# Reading a nanobody interface on neuroplastin

Our target is an Ig-like domain of human neuroplastin, a cell-surface glycoprotein. The site combines strands bearing aromatic side chains with loops that mix charged and small residues.

Target sequence: PRIVTSEEVIIRDSPVLPVTLQCNLTSSSHTLTYSYWTKNGVELSATRKNASNMEYRINKPRAEDSGEYHCVYHFVSAPKANATIEVK

Starting nanobody (VHH): QLQLVESGGGLVQAGGSLRLSCTASGSTYEMGWFRQGPGKEREFVAVINWGNGITYYVDSVKGRFTISRDNAKNTLYLQMNSLKSEDTAVYYCAAELLGELRFSYWGKGTRVTVSS

In silico complex, binder last:
């Protein structure tokens, strides 16, 4: 499977603007069951869905929102796939 | 080896309810239910993370099925309400251990038949 992501995301404090992380599962021969986001290895609540296109929005980014984010895709009969987006 | 034993299947009329159980012989990271209807491929039904309790359901069962766990008994549950004929299937309990990349452990299944 192939995952296309947002590249590195930079948080700014002047002005404070929303940031959106994106992943898109563009190619897979396997059936997707569910997907979700993690930050620094910890699953972000309310992000589970069954979608090839995944977005995670941070409306008012703060320094503690920086970290290593992953979009994770689960399949019926294949290993998980993921991609990494660094937020600084 | 982790073993998973399902129970609770049976025959029920449409609109009825059943509760499935799955007892695990050891610790798990993620557990879920899959089902296989007559002449169909196995499909995802619901999942729960054993530690944080986060769940997800296939759309066709949302609002009707509830997945839950009892950590003290190492038991996974599926409460099935408002059952429909299309819910007829063999239901399988599945588990993923910490560090694994997929559901590697499966029960033998428990049969649910919904009659009209």
């Amino acid at each position: 499977p192939r995952i296309v992501t947002s590249e590195e995301v930079i948080i700014r404090d002047s002005p404070v603007l929303p940031v959106t992380l994106q992943c898109n599962l563009t190619s897979s021969s396997h059936t997707l069951t569910y997907s979700y986001w993690t930050k620094n290895g910890v699953e972000l609540s309310a992000t589970r869905k069954n979608a090839s296109n995944m977005e995670y929005r941070i409306n008012k980014p703060r320094a503690e929102d920086s970290g290593e984010y992953h979009c994770v895709y689960h399949f019926v009969s294949a290993p998980k796939a993921n991609a990494t987006i660094e937020v600084k | 080896q982790l073993q998973l034993v399902e129970s609770g299947g049976g025959l029920v009329q449409a609109g009825g309810s059943l509760r499935l159980s799955c007892t695990a012989s050891g610790s798990t990271y993620e557990m879920g239910w899959f089902r296989q209807g007559p002449g169909k491929e196995r499909e995802f039904v619901a999942v729960i993370n054993w530690g944080n309790g986060i769940t997800y359901y296939v759309d066709s069962v949302k609002g009707r099925f509830t997945i839950s766990r009892d950590n003290a008994k190492n038991t996974l549950y599926l409460q099935m309400n408002s059952l429909k004929s299309e819910d007829t299937a063999v239901y399988y309990c599945a588990a993923e251990l910490l560090g694994e990349l997929r559901f590697s452990y499966w029960g033998k299944g428990t049969r649910v038949t919904v009659s009209s």

All structures and binding effects here are inferred by computation, not measured. Numbering runs sequentially along each chain rather than by an antibody scheme.

At the start, binder F44, V47, Y56 and F103 surround target Y34, while binder E30 hydrogen-bonds to it and forms a salt bridge with target R48. Binder I54 rests against target E43 and R48. Binder E96, L101 and R102 meet the target loop from A78 to K80.

Each mutant is compared with its parent, the best design so far. Residues belong to the binder unless marked as the target's.

## I54G

What happens to binding if we go with I54G?

Result: Predicted binding probably gets weaker. Isoleucine lies against target E43 and R48, whereas glycine only grazes R48. N52 gains a hydrogen bond to target E43, apparently too little to repay the lost packing.

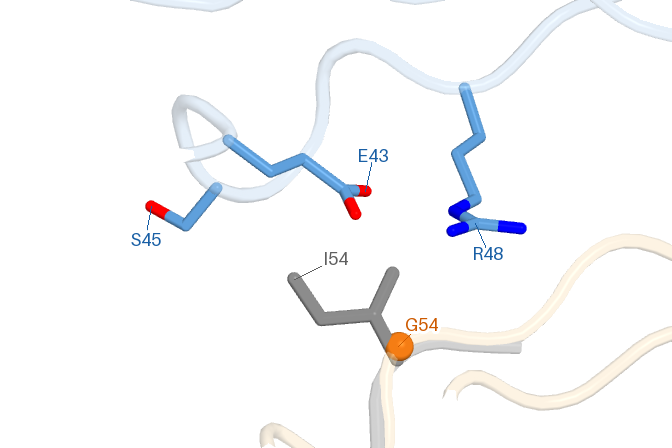
I54G beside target E43, S45 and R48, with the old side chain gray, the new residue orange and the target's residues blue. The close-ups each come from a single predicted structure, whose polar contacts are dashed; the text follows the consensus of the predictions, so the two can differ.

## V47W

Is V47W worth pursuing for binding?

Result: No, it is predicted to bind far worse. Valine sits against target Y34, and with tryptophan the nanobody cannot be placed reliably. The double ring may be too bulky for this space.

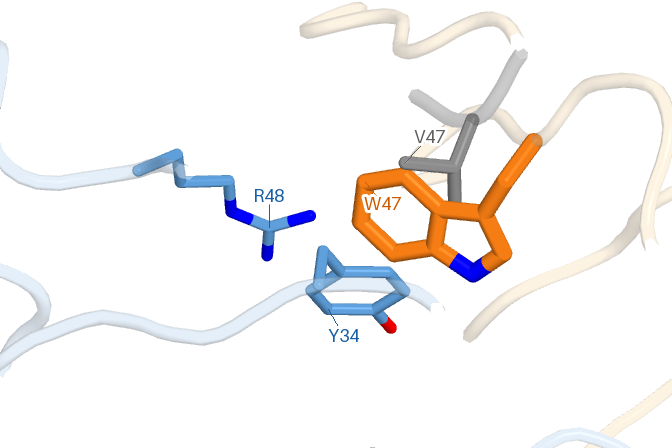
V47W with target Y34 and R48.

## E30W

Does E30W reduce how well the binder holds onto the target?

Result: Yes, the modelled hold is greatly reduced, and no dependable pose emerges. Tryptophan cannot reproduce glutamate's salt bridge to target R48, and its bulk may also disturb the fit at target Y34.

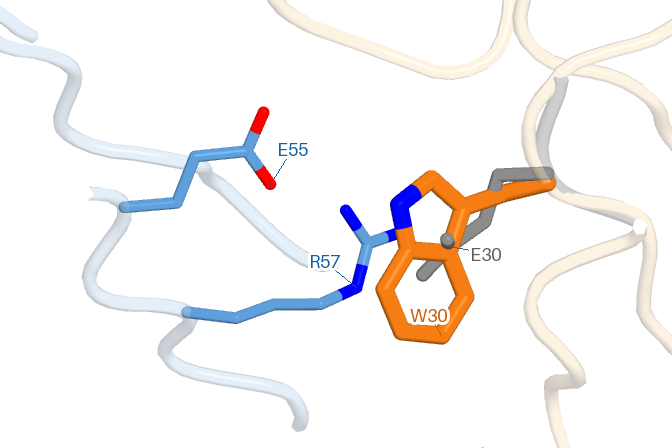
E30W with target E55 and R57, the parent overlaid on the mutant's pose.

## L101E

How would you categorise L101E: affinity-enhancing, affinity-reducing or affinity-neutral?

Result: Affinity-neutral in the prediction, so the parent stays. Like leucine, glutamate leans on target P79 and keeps a backbone-to-backbone hydrogen bond with target K80, a bond that involves neither side chain.

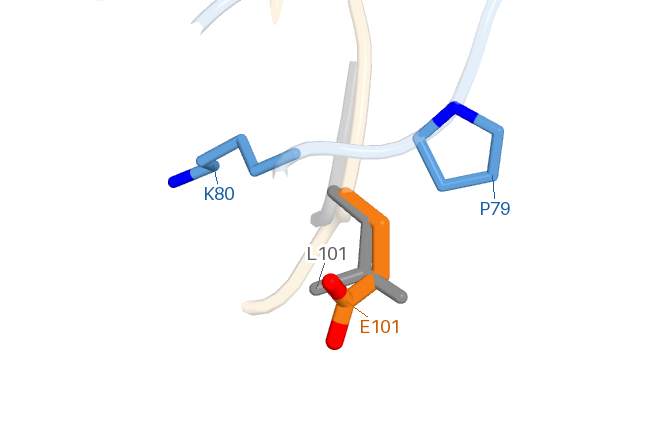
L101E with target P79 and K80.

## L101D

Is the effect of L101D on affinity enhancing, neutral or detrimental?

Result: Neutral, as computed, and the swap is not kept. Aspartate preserves the same contacts with target P79 and K80. E30 loses its hydrogen bond to target Y34, and R102 its packing against target A78, at little apparent cost.

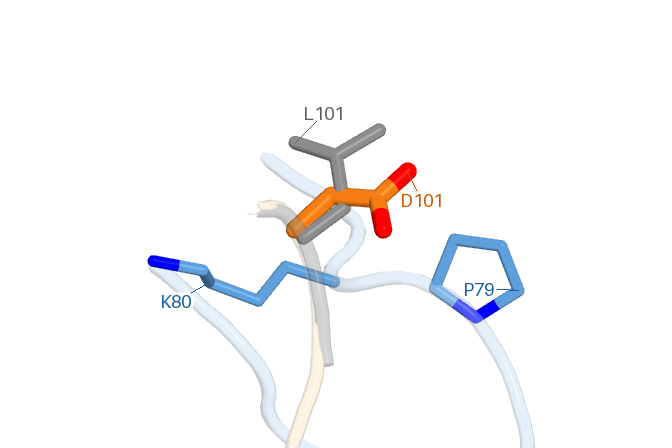
L101D with target P79 and K80.

## I54F

What does I54F do to binding?

Result: Predicted binding improves, and this mutant becomes the parent. Phenylalanine keeps the contacts with target E43 and R48 and also reaches target S45, while N52 gains a hydrogen bond to target E43. The broad ring plausibly covers more of this loop, including the hydrocarbon stems of its charged residues.

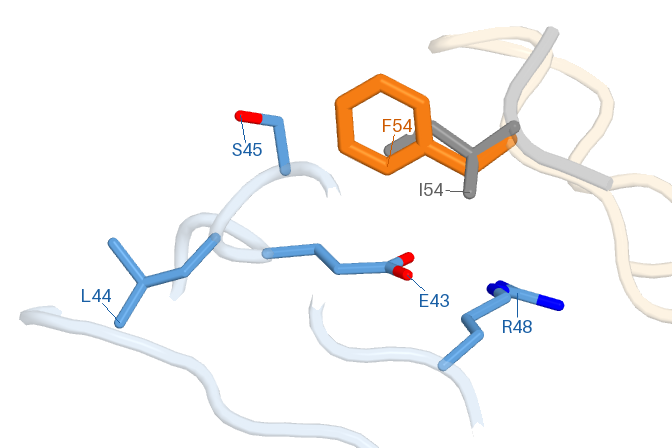
I54F with target E43, L44, S45 and R48.

## W50T+G51N+F54I+R102L

Is W50T+G51N+F54I+R102L worth pursuing?

Result: Not for binding, which is predicted to be roughly unchanged. Positions 50 and 51 make no lasting target contact before or after. I54 gives up target S45, L102 gives up target P79, and hydrogen bonds to target Y34 and K80 disappear. The contacts do not explain why these losses cost so little.

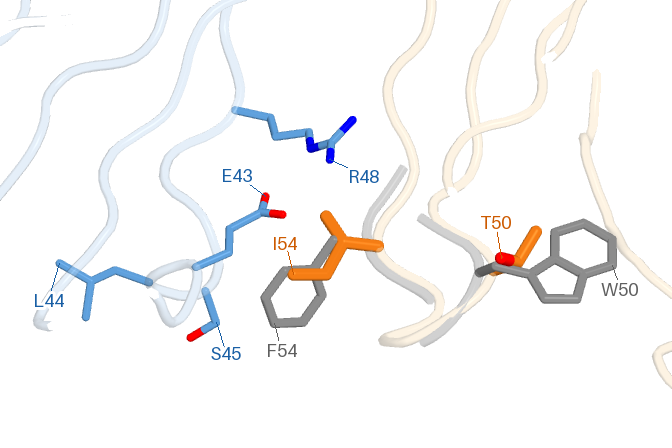
F54I and W50T with target E43, L44, S45 and R48.

## E96D

Does E96D loosen the binder's hold?

Result: Yes, the predicted hold is far weaker. Glutamate forms a salt bridge with target K80, while the aspartate mutant has no trustworthy pose. The same charge on a shorter arm may be poorly placed, though this does not show that the bridge itself is essential.

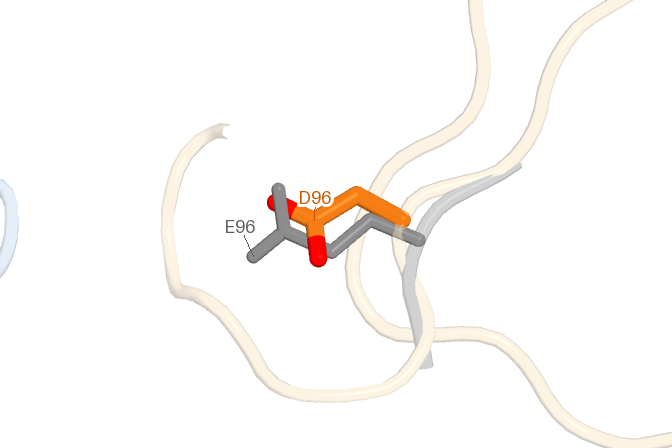
E96D, with the parent overlaid on the mutant's pose.

## L101G

Where does L101G belong: affinity-enhancing, affinity-reducing or affinity-neutral?

Result: Strongly affinity-reducing in the model. Glycine abandons target P79 and K80, and its backbone bonds to target H74. E96 likewise switches from target K80 to H74. Since leucine, glutamate and aspartate all serve here, a side chain probably helps keep this loop in register.

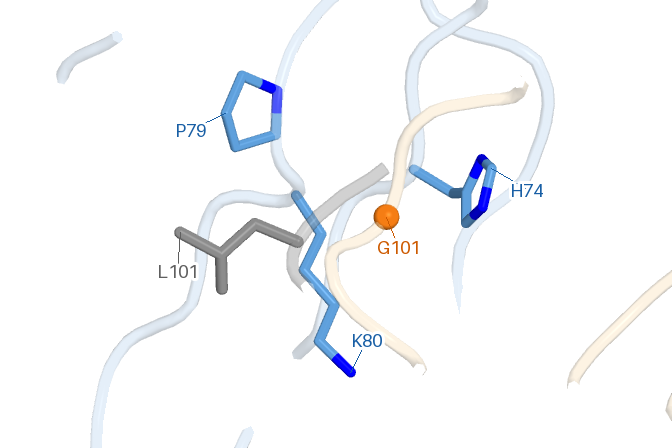
L101G with target H74, P79 and K80.

## T55E

How would you classify T55E: enhancing, neutral or detrimental?

Result: Neutral for predicted affinity, so the parent stands. Both residues merely brush target R48, and the added charge forms no salt bridge. A backbone hydrogen bond between E100 and target K80 is lost without evident penalty.

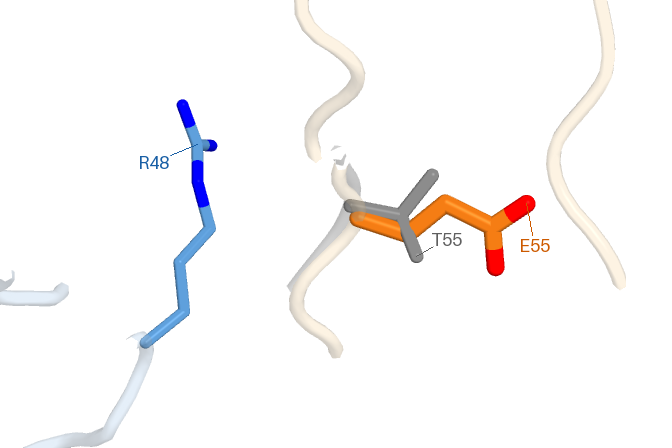
T55E with target R48.

## R102M

What happens to binding with R102M?

Result: It improves slightly in the prediction, giving a new parent. Arginine lies along target A78 and P79; methionine adds target S77, and F103 settles against target Y34, as in the starting design. A flexible, uncharged chain seems to suit these small loop residues.

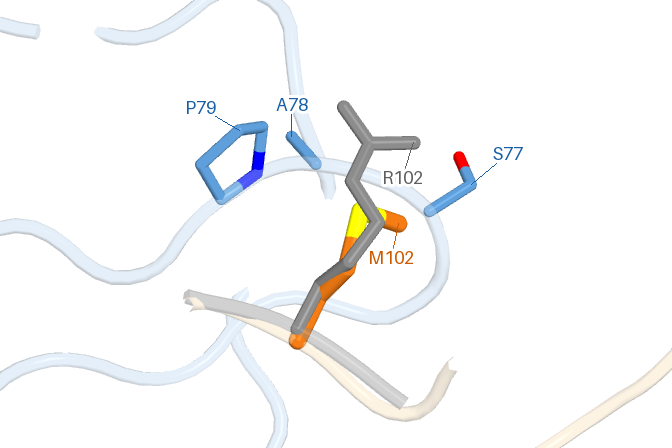
R102M with target S77, A78 and P79.

## V47D+N52R+L101V+M102L

Does V47D+N52R+L101V+M102L merit pursuing for binding?

Result: No, it is expected to bind far worse. The parent's residues touch target Y34, E43 and S77 through K80, but the mutant's placement is uncertain. Burying aspartate against target Y34 could be costly, although no single swap can be blamed.

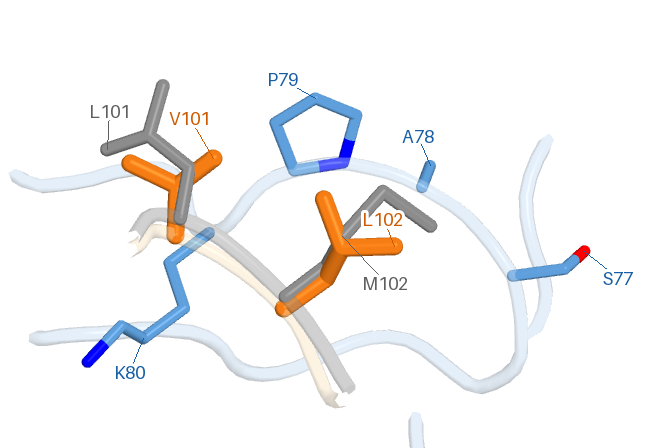
L101V and M102L with target S77, A78, P79 and K80.

## N49E

Does N49E reduce the hold on the target?

Result: Yes, the computed hold drops sharply. Either residue only skims target E43 and R48, yet F103 loses its packing against target Y34. Repulsion from target E43 is possible, but the contacts hardly explain so large an effect.

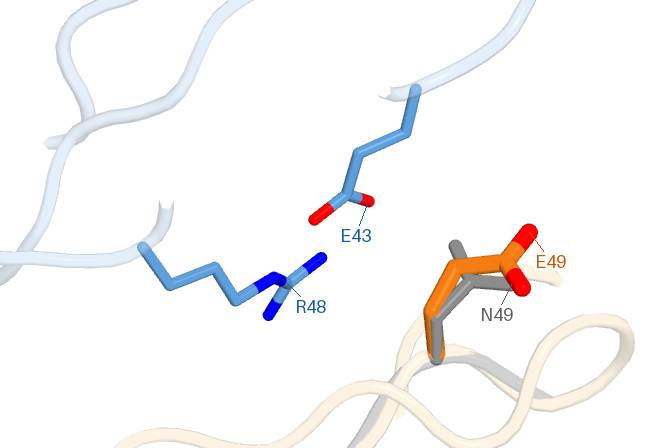
N49E with target E43 and R48.

## F54T

Is F54T affinity-enhancing, affinity-reducing or affinity-neutral?

Result: Affinity-reducing, by a large predicted margin. Threonine keeps target R48 but loses target E43 and S45. Hydrogen bonds from N52 and E100 to the target vanish, and E30 sits near the like charge of target E43. A small polar residue seems a poor substitute for the ring.

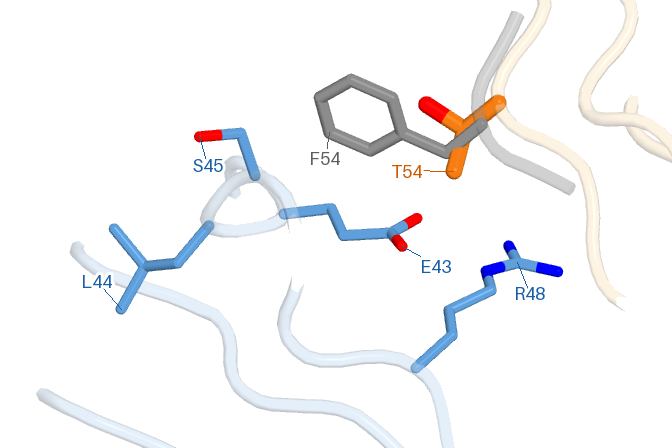
F54T with target E43, L44, S45 and R48.

## W50T+G51V+E96L+L98R

Would you class W50T+G51V+E96L+L98R as enhancing, neutral or detrimental?

Result: Enhancing for predicted affinity, and all four swaps enter the parent. Position 96 trades its salt bridge with target K80 for a glancing touch on target H74. Positions 50, 51 and 98 have no consistent target contact in either design.

Elsewhere, E30 gains packing against target Y34, and L101 against target K80, although E30 nears target E43 and the backbone bond between E100 and target K80 goes. The binder's loops may settle better overall, but we cannot credit any one swap.

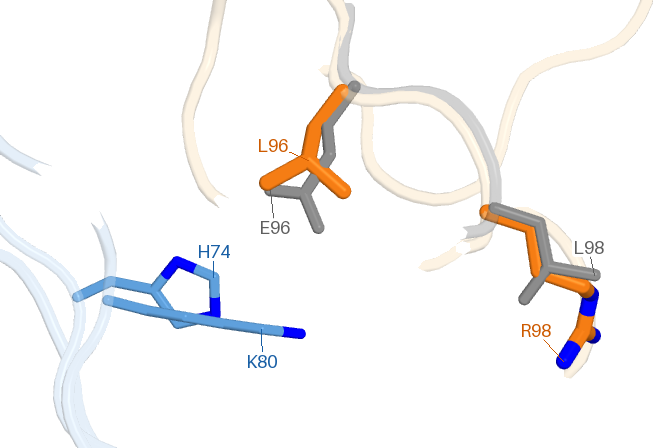
E96L and L98R with target H74 and K80.

## E100G

What happens to binding if we make E100G?

Result: Predicted binding gets weaker. Both residues scarcely reach target K80, but neighbouring L101 stops packing against that lysine. Glycine's flexibility may unsettle the binder loop.

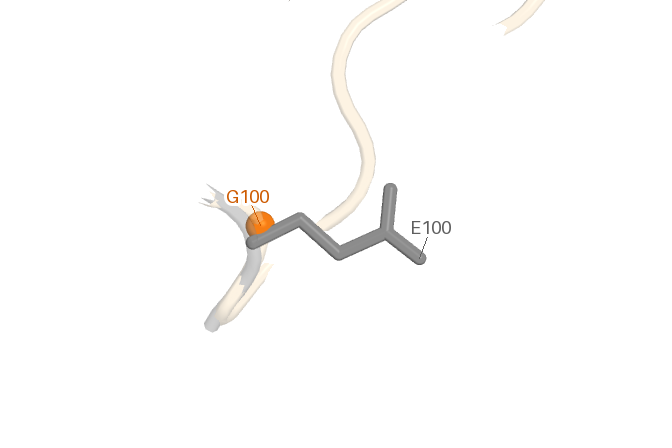
Close-up of E100G.

## E30I+N52H+F54L+Y56T

Is E30I+N52H+F54L+Y56T worth taking further?

Result: No, modelled binding is far worse, with no convincing pose. In the parent, these residues supply a salt bridge to target R48, hydrogen bonds to target Y34, E43 and the N50 backbone, and broad packing. Replacing them together probably dismantles that network, with each swap's share unknown.

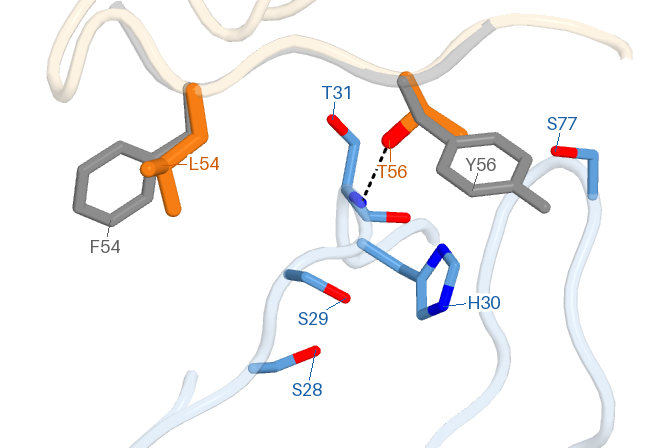
Y56T and F54L with target S28, S29, H30, T31 and S77, the parent overlaid on the mutant's pose.

## M102A

Does M102A weaken the binder's grip?

Result: Yes, the predicted grip is reduced. Methionine spans target S77 to P79, while alanine only grazes target A78 and P79, presumably for lack of reach. E30 and L101 also lose packing against target Y34 and K80, respectively.

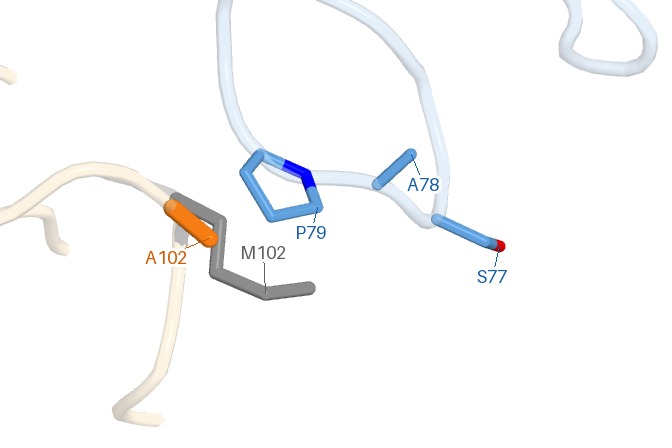
M102A with target S77, A78 and P79.

## F54I

Which describes F54I: affinity-enhancing, affinity-reducing or affinity-neutral?

Result: Affinity-reducing, as predicted. Isoleucine retains target E43 and R48 but misses target S45. N52 loses its bond to target E43, and E30 its packing against target Y34. Made alone, this reversal supports a preference for the ring, which the accompanying swaps may mask in the earlier combination.

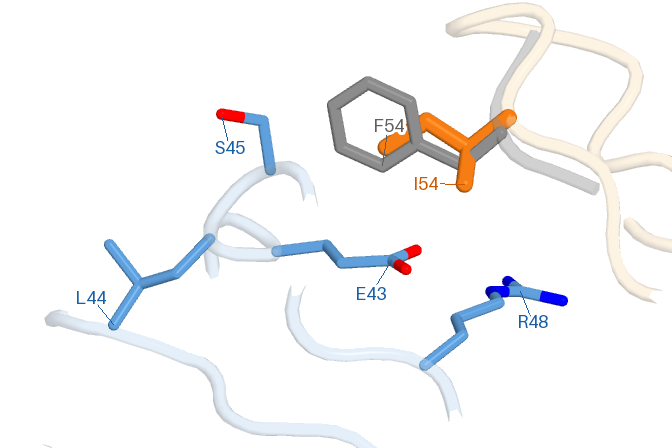
F54I with target E43, L44, S45 and R48.

## The resulting design

The best design carries W50T+G51V+I54F+E96L+L98R+R102M. It is predicted to bind far better than the start, with moderate confidence in the modelled interface.

Final sequence: QLQLVESGGGLVQAGGSLRLSCTASGSTYEMGWFRQGPGKEREFVAVINTVNGFTYYVDSVKGRFTISRDNAKNTLYLQMNSLKSEDTAVYYCAALLRGELMFSYWGKGTRVTVSS

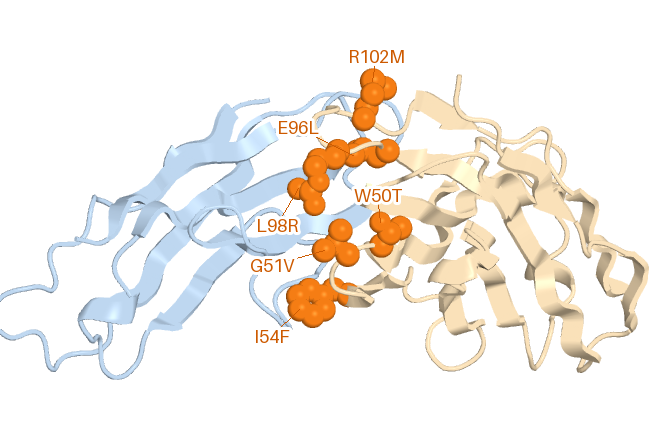
The whole final complex, target pale blue and binder pale orange, with side chains that differ from the start as orange spheres.

## What does this target want?

Around target Y34 and R48, the predictions favor keeping a compact hydrophobic residue at 47 and glutamate at 30, and avoiding tryptophan at either. The aromatic F44, Y56 and F103 complete this patch, though none is tested alone. Against target E43, S45 and R48, they favor phenylalanine at 54 over smaller residues, accompanied by N52's hydrogen bond.

Along target S77 to K80, they favor a long, uncharged methionine at 102 and a residue at 101 that preserves the backbone bond, whether leucine or an acid. The salt bridge from 96 appears dispensable when leucine arrives with its three companion swaps. The predictions argue against aspartate at 96, glutamate at 49, alanine at 102, and glycine at 100 or 101.